# A minibinder and its interface with a Bacillales PRD domain protein

The starting design was a helical minibinder of 77 residues, modelled against a largely helical face of its target, a PRD domain protein from Bacillales.

Target sequence: MSALRERLDILFSTNTITPGAMKLCEATIERFVQPDNEKKYKKLVTHLGMAVTRIERSEELNAPPEEIMQEIRRSPHFAQAAENVKWIESQMDGELPDEERQYLIMHFVNASEI

Starting binder sequence: NILNKKELKEKVIEAVELWEANKDKEGEEVLKDIAKNVDSRKIKKRVITALASYYQAGPKEDKEEDIEDLKKVAEEV

Structure prediction before any mutation:
Amino acid sequence: MSALRERLDILFSTNTITPGAMKLCEATIERFVQPDNEKKYKKLVTHLGMAVTRIERSEELNAPPEEIMQEIRRSPHFAQAAENVKWIESQMDGELPDEERQYLIMHFVNASEI
Amino acid sequence: NILNKKELKEKVIEAVELWEANKDKEGEEVLKDIAKNVDSRKIKKRVITALASYYQAGPKEDKEEDIEDLKKVAEEV
Repeated sequence: MSALRERLDILFSTNTITPGAMKLCEATIERFVQPDNEKKYKKLVTHLGMAVTRIERSEELNAPPEEIMQEIRRSPHFAQAAENVKWIESQMDGELPDEERQYLIMHFVNASEI
Repeated sequence: NILNKKELKEKVIEAVELWEANKDKEGEEVLKDIAKNVDSRKIKKRVITALASYYQAGPKEDKEEDIEDLKKVAEEV
């Protein structure tokens, strides 16, 4: 059991993330995570689970500060990050709200080298 | 206004001390200033990673991990 999957199991067992969030996180791990890059995706997968849970529970959503998103949009990894987010959305019913999509793009950019 | 090494180190240490003191908003503002004014893509990435985790209110250990990484940034500068 990887450290990332152990973290997810704790979040699920403590009802911190919902079953729907867990399922999307597992699909995301299957698609993007290998043993040699797991640390790069730890925050991404954790925060994806939290984001989906916030959406399902109708919790308040907050967008990243615009000045930070401007730095993310300048990244050479931005286009790929946006494509990766579209793939994640294809694995769920509907689309992520803009607030959560922006954070997920940010995490994909950060998982790549800037 | 690009931060030189001395300025960068001082600001990273300031942000760490603010977050350790639970002055979260003040630490956030210092980290945002670093992200806008740092030359190093590696350091910018590490600062933005800490900010993203902070904004999303992740598991409690994430803040401790981010503080430790920022301390390493200060040592590496």

The binder's third helix formed the centre of the interface. Its Ile48, Leu51 and Tyr55 lay against target Ile72, Ile68 and Tyr103, respectively, and its Gln56 hydrogen bonded to target His47 and His107. On one flank, helix 2 reached target Glu67 through Lys32. On the other, Asp62, Glu65 and Asp66 of helix 4 formed salt bridges with target Arg7, Lys42 and Lys43.

All structures and effects on binding here were computed from predictions of the interface, and none was measured. Each mutation was made in the best design so far and carried forward only if it improved on that design.

## The central helix and its surroundings

The predicted affinity with P59L trailed that of the starting design. Binder Pro59, in the loop between helices 3 and 4, had rested against target Thr46. With leucine, the binder could not be placed reliably, so there were no new contacts to interpret. Proline restricts the backbone and may have helped shape this loop.

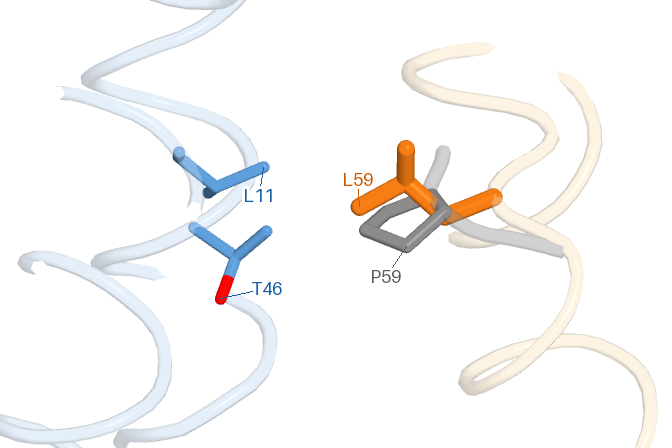
P59L beside target Leu11 and Thr46, with the old side chain in gray, the new one in orange and target residues in blue. Each close-up shows one of several predicted models, with close polar atoms joined by dashes; the discussion ignores those that don't recur across predictions.

Relative to the starting design, K36H seemed to leave predicted complex formation unaffected, and it was not kept. In binder helix 2, Lys36 had only grazed target Glu67 and Glu71, and histidine grazed Glu71 alone. Neither side chain appeared to contribute much.

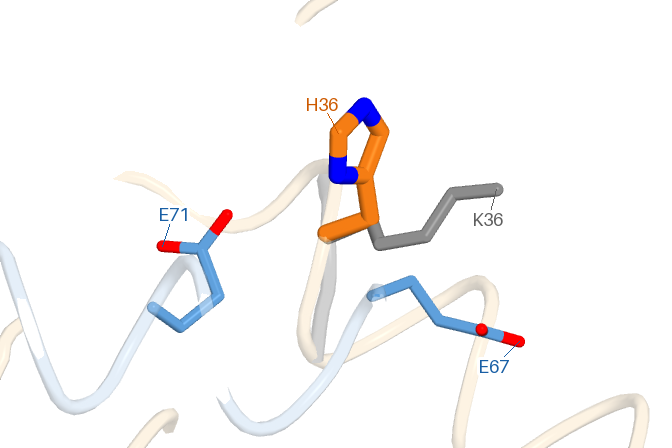
K36H with target Glu67 and Glu71.

Modelled binding deteriorated after I48V. Ile48, on the binder's central helix, had packed against target Ile72, whereas the valine design had no dependable pose. Valine is one carbon smaller and perhaps filled this hydrophobic patch less well.

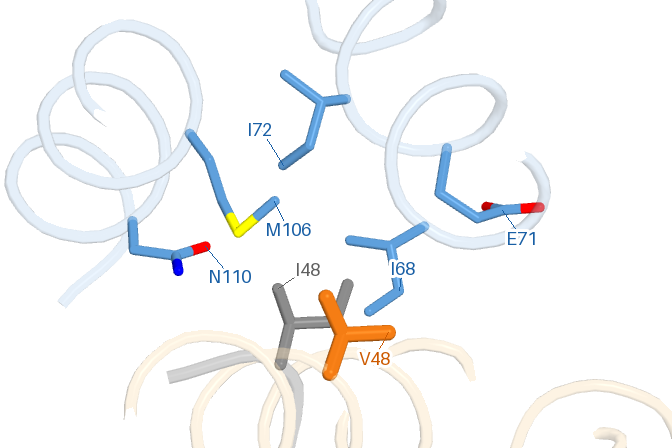
I48V among target Ile68, Ile72, Met106 and Asn110.

Under E28I, binding was predicted to be worse. Glu28 of binder helix 2 had made only glancing contact with target Pro65, and the mutant's position on the target was uncertain. So faint a contact did not explain the loss.

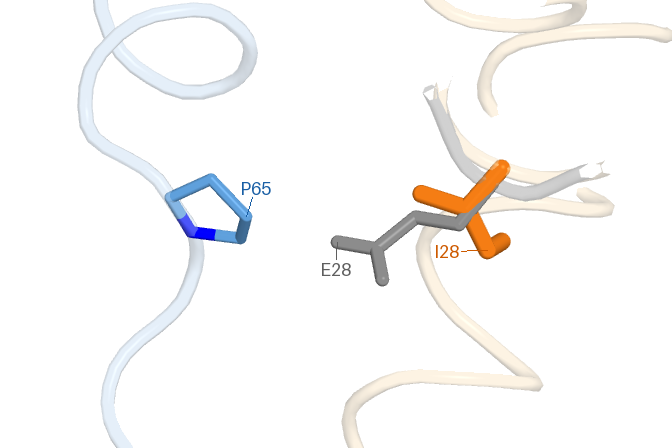
E28I next to target Pro65.

With R41V, the binder's engagement with the target was expected to be impaired. Arg41 of helix 3 had just brushed target Pro76 and Ile114, and no trustworthy complex emerged with valine. The contacts offered little explanation, although valine's branching near the backbone generally suits helices poorly.

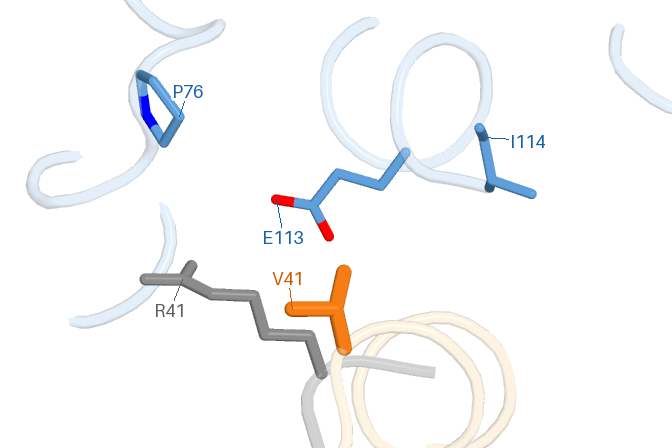
R41V near target Pro76, Glu113 and Ile114.

## Helix 4 and the middle of the interface

D62E was expected to raise affinity greatly, and this became the best design so far. Binder Asp62 had formed a salt bridge with target Arg7. Glutamate kept it, added another with target Lys43, and both packed against and hydrogen bonded to target His47. The extra methylene probably let the same negative charge reach further into this basic patch. The gain came even though binder Lys32 stopped packing against target Pro65 and Ile68, and binder Leu51 also left Ile68.

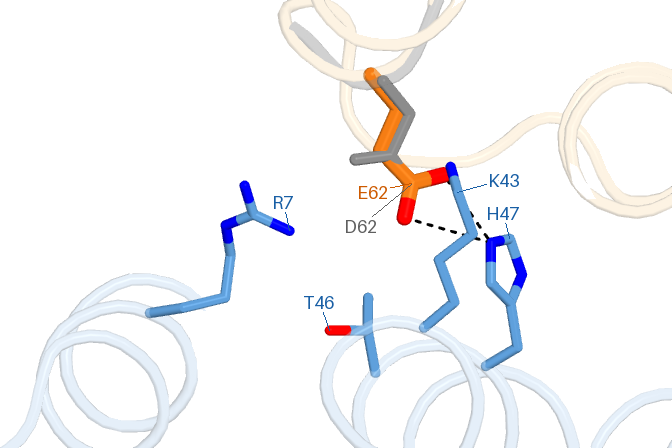
D62E with target Arg7, Lys43, Thr46 and His47.

Made again with Glu62 in place, I48V gave a predicted affinity far below that of the best design so far. Binder Ile48 now lay against target Ile68, Ile72 and Met106. Valine retained Ile68 and Met106 but lost Ile72, suggesting that it was too short to span the patch.

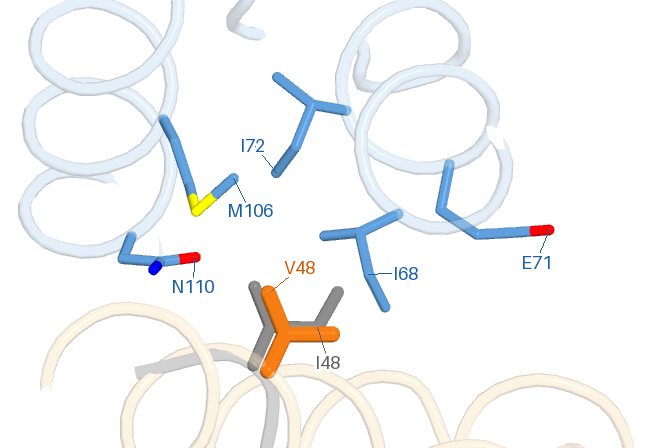
I48V with target Ile68, Glu71, Ile72, Met106 and Asn110.

Relative to the best design so far, Q56E seemed to disfavor complex formation in the prediction. Like glutamine at this helix 3 position, glutamate packed against target His47 and Tyr103 and hydrogen bonded to His107, and it even added a bond to His47. However, it placed a negative charge near target Glu100, and repulsion may have outweighed the new bond. Binder Glu62 also lost its salt bridge to target Lys43, and binder Lys36 its packing against target Glu67.

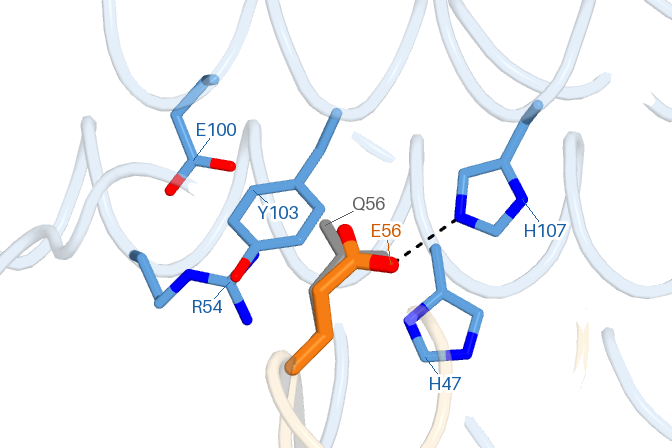
Q56E among target His47, Glu100, Tyr103 and His107.

Computed binding weakened after T49L. Thr49 of binder helix 3 had leaned on target Lys43 and hydrogen bonded to Asn110. Leucine touched both but could not make that bond, and the salt bridge from binder Glu61 to target Arg7 also disappeared. Neither loss was necessarily the cause, since a wholly nonpolar side chain may simply have suited these polar neighbours poorly.

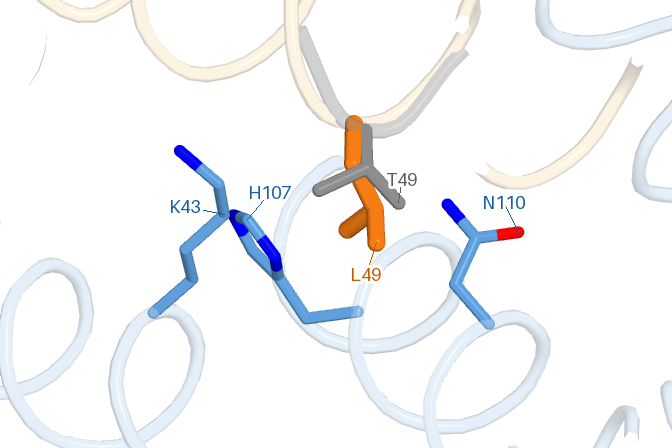
T49L beside target Lys43, His107 and Asn110.

## The flanking helices

Under K36L, predicted binding was far better, and Leu36 joined Glu62 in the best design so far. Lysine had packed against target Glu67 alone. Leucine covered both Glu67 and Glu71, and binder Lys32 regained its contact with target Ile68. Glutamate has a hydrocarbon stem beneath its charged tip, and leucine plausibly fitted against those stems. An acidic surface does not always call for a basic partner.

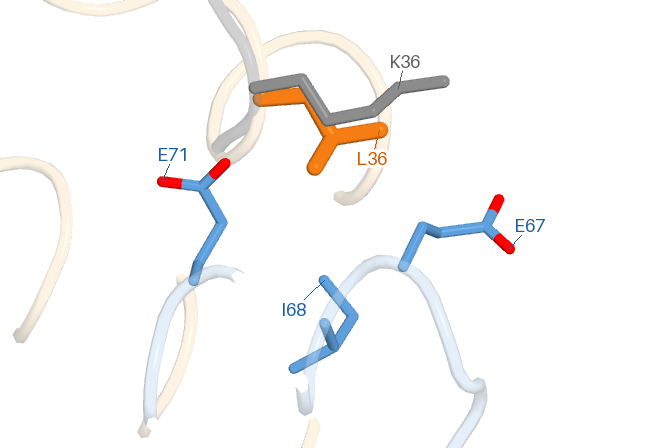
K36L with target Glu67, Ile68 and Glu71.

When the binder took on L36A, its modelled engagement was severely impaired. Alanine made no lasting target contact where leucine had reached both glutamates. Binder Lys32 also stopped packing against target Glu67 and Ile68, and binder Ile48 against target Ile72, so leucine's bulk may have steadied the whole flank. A new salt bridge from binder Arg41 to target Glu113 did not compensate.

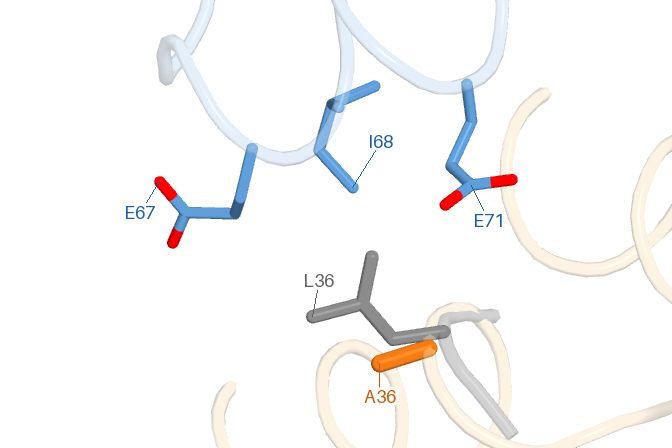
L36A beside target Glu67, Ile68 and Glu71.

E61L, in helix 4, was expected to lower affinity sharply. Binder Glu61 had lain against target Arg7 and formed a salt bridge with it, whereas leucine contacted target Met50. Binder Pro59 left target Thr46, and binder Ser53 gained a hydrogen bond to target His47. The binder may have seated differently here, so the penalty could not be assigned to the salt bridge alone.

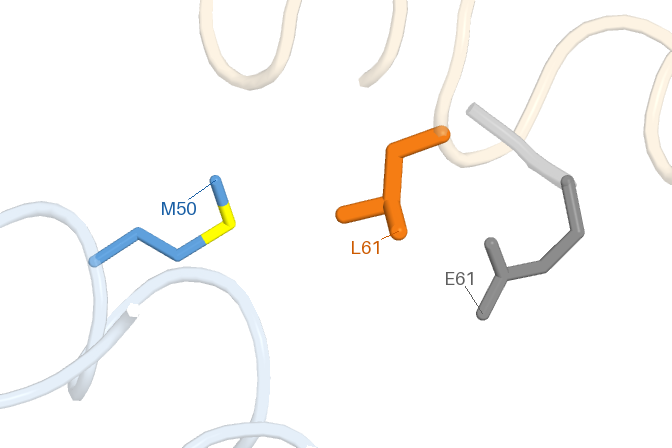
E61L near target Met50, with the old binder laid onto the new pose.

## Polar and charged surfaces across the site

The predicted affinity with T49E roughly equalled that of the best design so far, and threonine stayed. Glutamate gave up the hydrogen bond to target Asn110 but packed against Asn110 and Lys43, with a backbone hydrogen bond to the latter. Binder Arg41 paired with target Glu113, while binder Glu61 parted from target Arg7. Taken with T49L, this suggested that polarity at position 49 mattered more than threonine's particular bond.

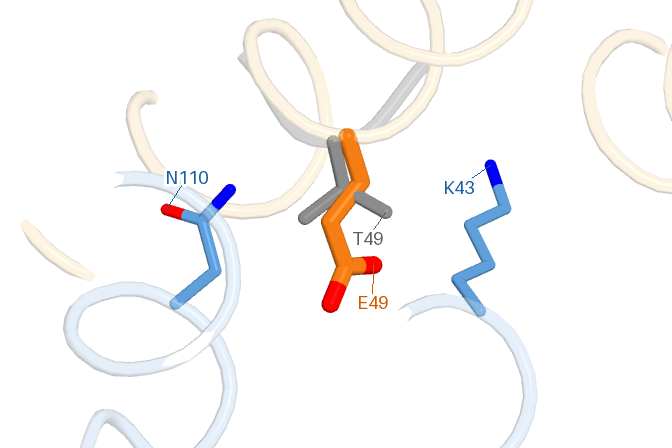
T49E with target Lys43 and Asn110.

Compared with the best design so far, L36E was predicted to disfavor complex formation strongly. The new glutamate still touched target Glu67 but no longer Glu71, and it probably paid for bringing its negative charge close to that of Glu67. Further off, packing was lost between binder Pro59 and target Met50, and between binder Glu61 and target Arg7.

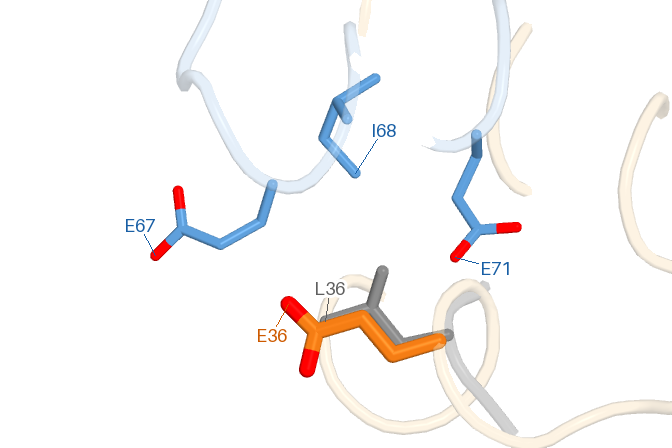
L36E near target Glu67, Ile68 and Glu71.

Modelled binding deteriorated greatly after Q56R. Arginine still lay against target His47 and Tyr103 but lacked glutamine's hydrogen bonds to His47 and His107. It made hydrogen bonds involving backbone atoms with target Arg54 and Glu60, yet put a positive charge near Arg54. Among other shifts, binder Leu36, Ile48 and Ser53 lost contacts with target Glu71, Ile72 and Lys43, respectively. With target Arg54 and Glu100 both nearby, this site apparently resisted either charge.

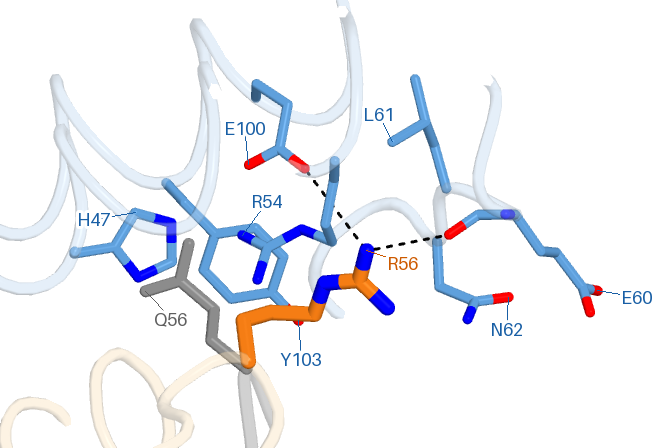
Q56R among target His47, Arg54, Glu60, Glu100 and Tyr103.

Under E62S, computed binding was far worse. Serine only skimmed target Lys43 and His47, giving up glutamate's salt bridges to Arg7 and Lys43 and its hydrogen bond to His47. New hydrogen bonds from binder Lys45, Ser53 and Gln56 did not make up the difference. Alongside the aspartate design, this implied a need for both charge and reach.

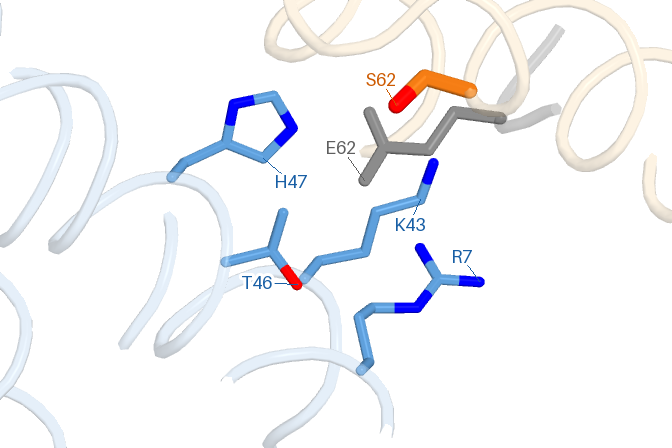
E62S with target Arg7, Lys43, Thr46 and His47.

## Helix 3 beside the target's C-terminus

With R41M, engagement with the target was predicted to be preserved, and the mutation was not carried forward. Binder Arg41 had packed against target Pro76 and Ile114, while methionine kept only Ile114. Binder Lys42 also settled against Ile114, and binder Glu61 lost its hold on target Arg7. A positive charge at position 41 seemed dispensable in this design.

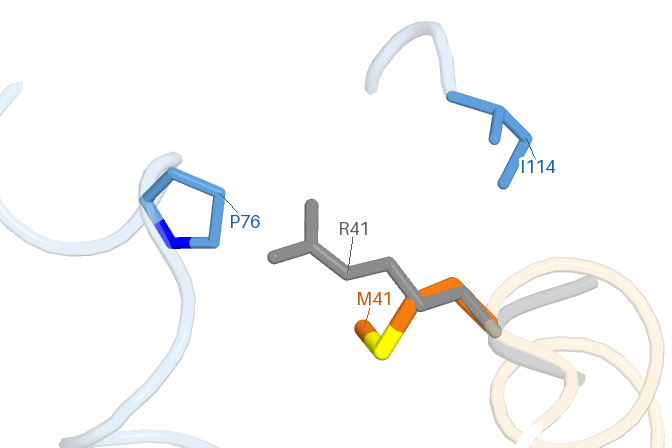
R41M beside target Pro76 and Ile114.

K45A was expected to raise affinity, and it was kept. Binder Lys45 had contacted target Val109 and Asn110 and hydrogen bonded to the backbone of Ser112. Alanine sat against Asn110 and Glu113 instead. Binder Arg41 gained packing and a salt bridge with target Glu113, and binder Arg46 reached target Ile114, so the smaller side chain may have let the target's end settle closer. The improvement came despite binder Glu61 losing its contacts with target Arg7.

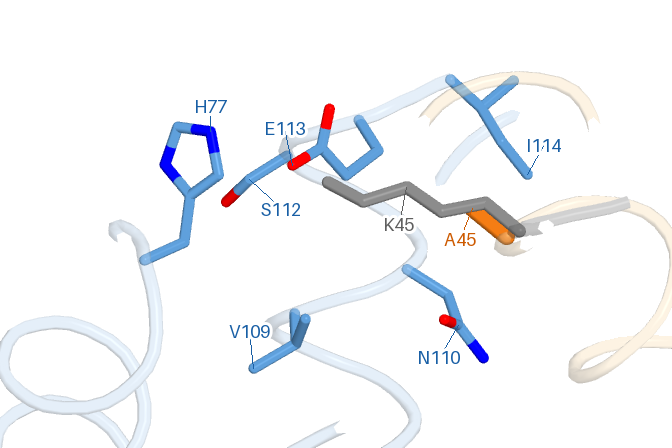
K45A among target Val109, Asn110, Ser112, Glu113 and Ile114.

## The whole interface

The best design overall carried K36L/K45A/D62E. Its predicted binding was far better than that of the starting design, and its interface was modelled with confidence.

Final binder sequence: NILNKKELKEKVIEAVELWEANKDKEGEEVLKDIALNVDSRKIKARVITALASYYQAGPKEEKEEDIEDLKKVAEEV

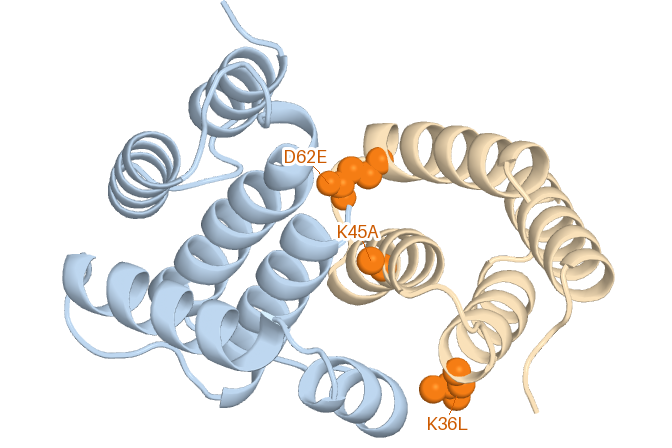
The final complex, with the target in pale blue, the binder in pale orange and the side chains changed by K36L/K45A/D62E as orange spheres.

The predictions favored a binder with hydrophobic side chains of sufficient size at two positions: Leu36 across target Glu67 and Glu71, and Ile48 against target Ile68, Ile72 and Met106. They also favored a long acidic residue at binder position 62, facing target Arg7, Lys43 and His47, a neutral hydrogen bonding glutamine at 56, and a small residue at 45. Proline was preferred to leucine at 59, while 49 accepted threonine or glutamate and 41 accepted arginine or methionine. Binder Lys32, Lys44, Tyr55, Glu65 and Asp66 supplied further contacts, although their importance went untested.

The changes to avoid, by these predictions, were shortening binder residues 36, 48 or 62, placing an acid at 36, and putting either charge at 56. Branched nonpolar replacements at 28, 41, 49 and 61 were also disfavored, so added hydrophobicity appeared to help only where the target offered a surface that fitted it.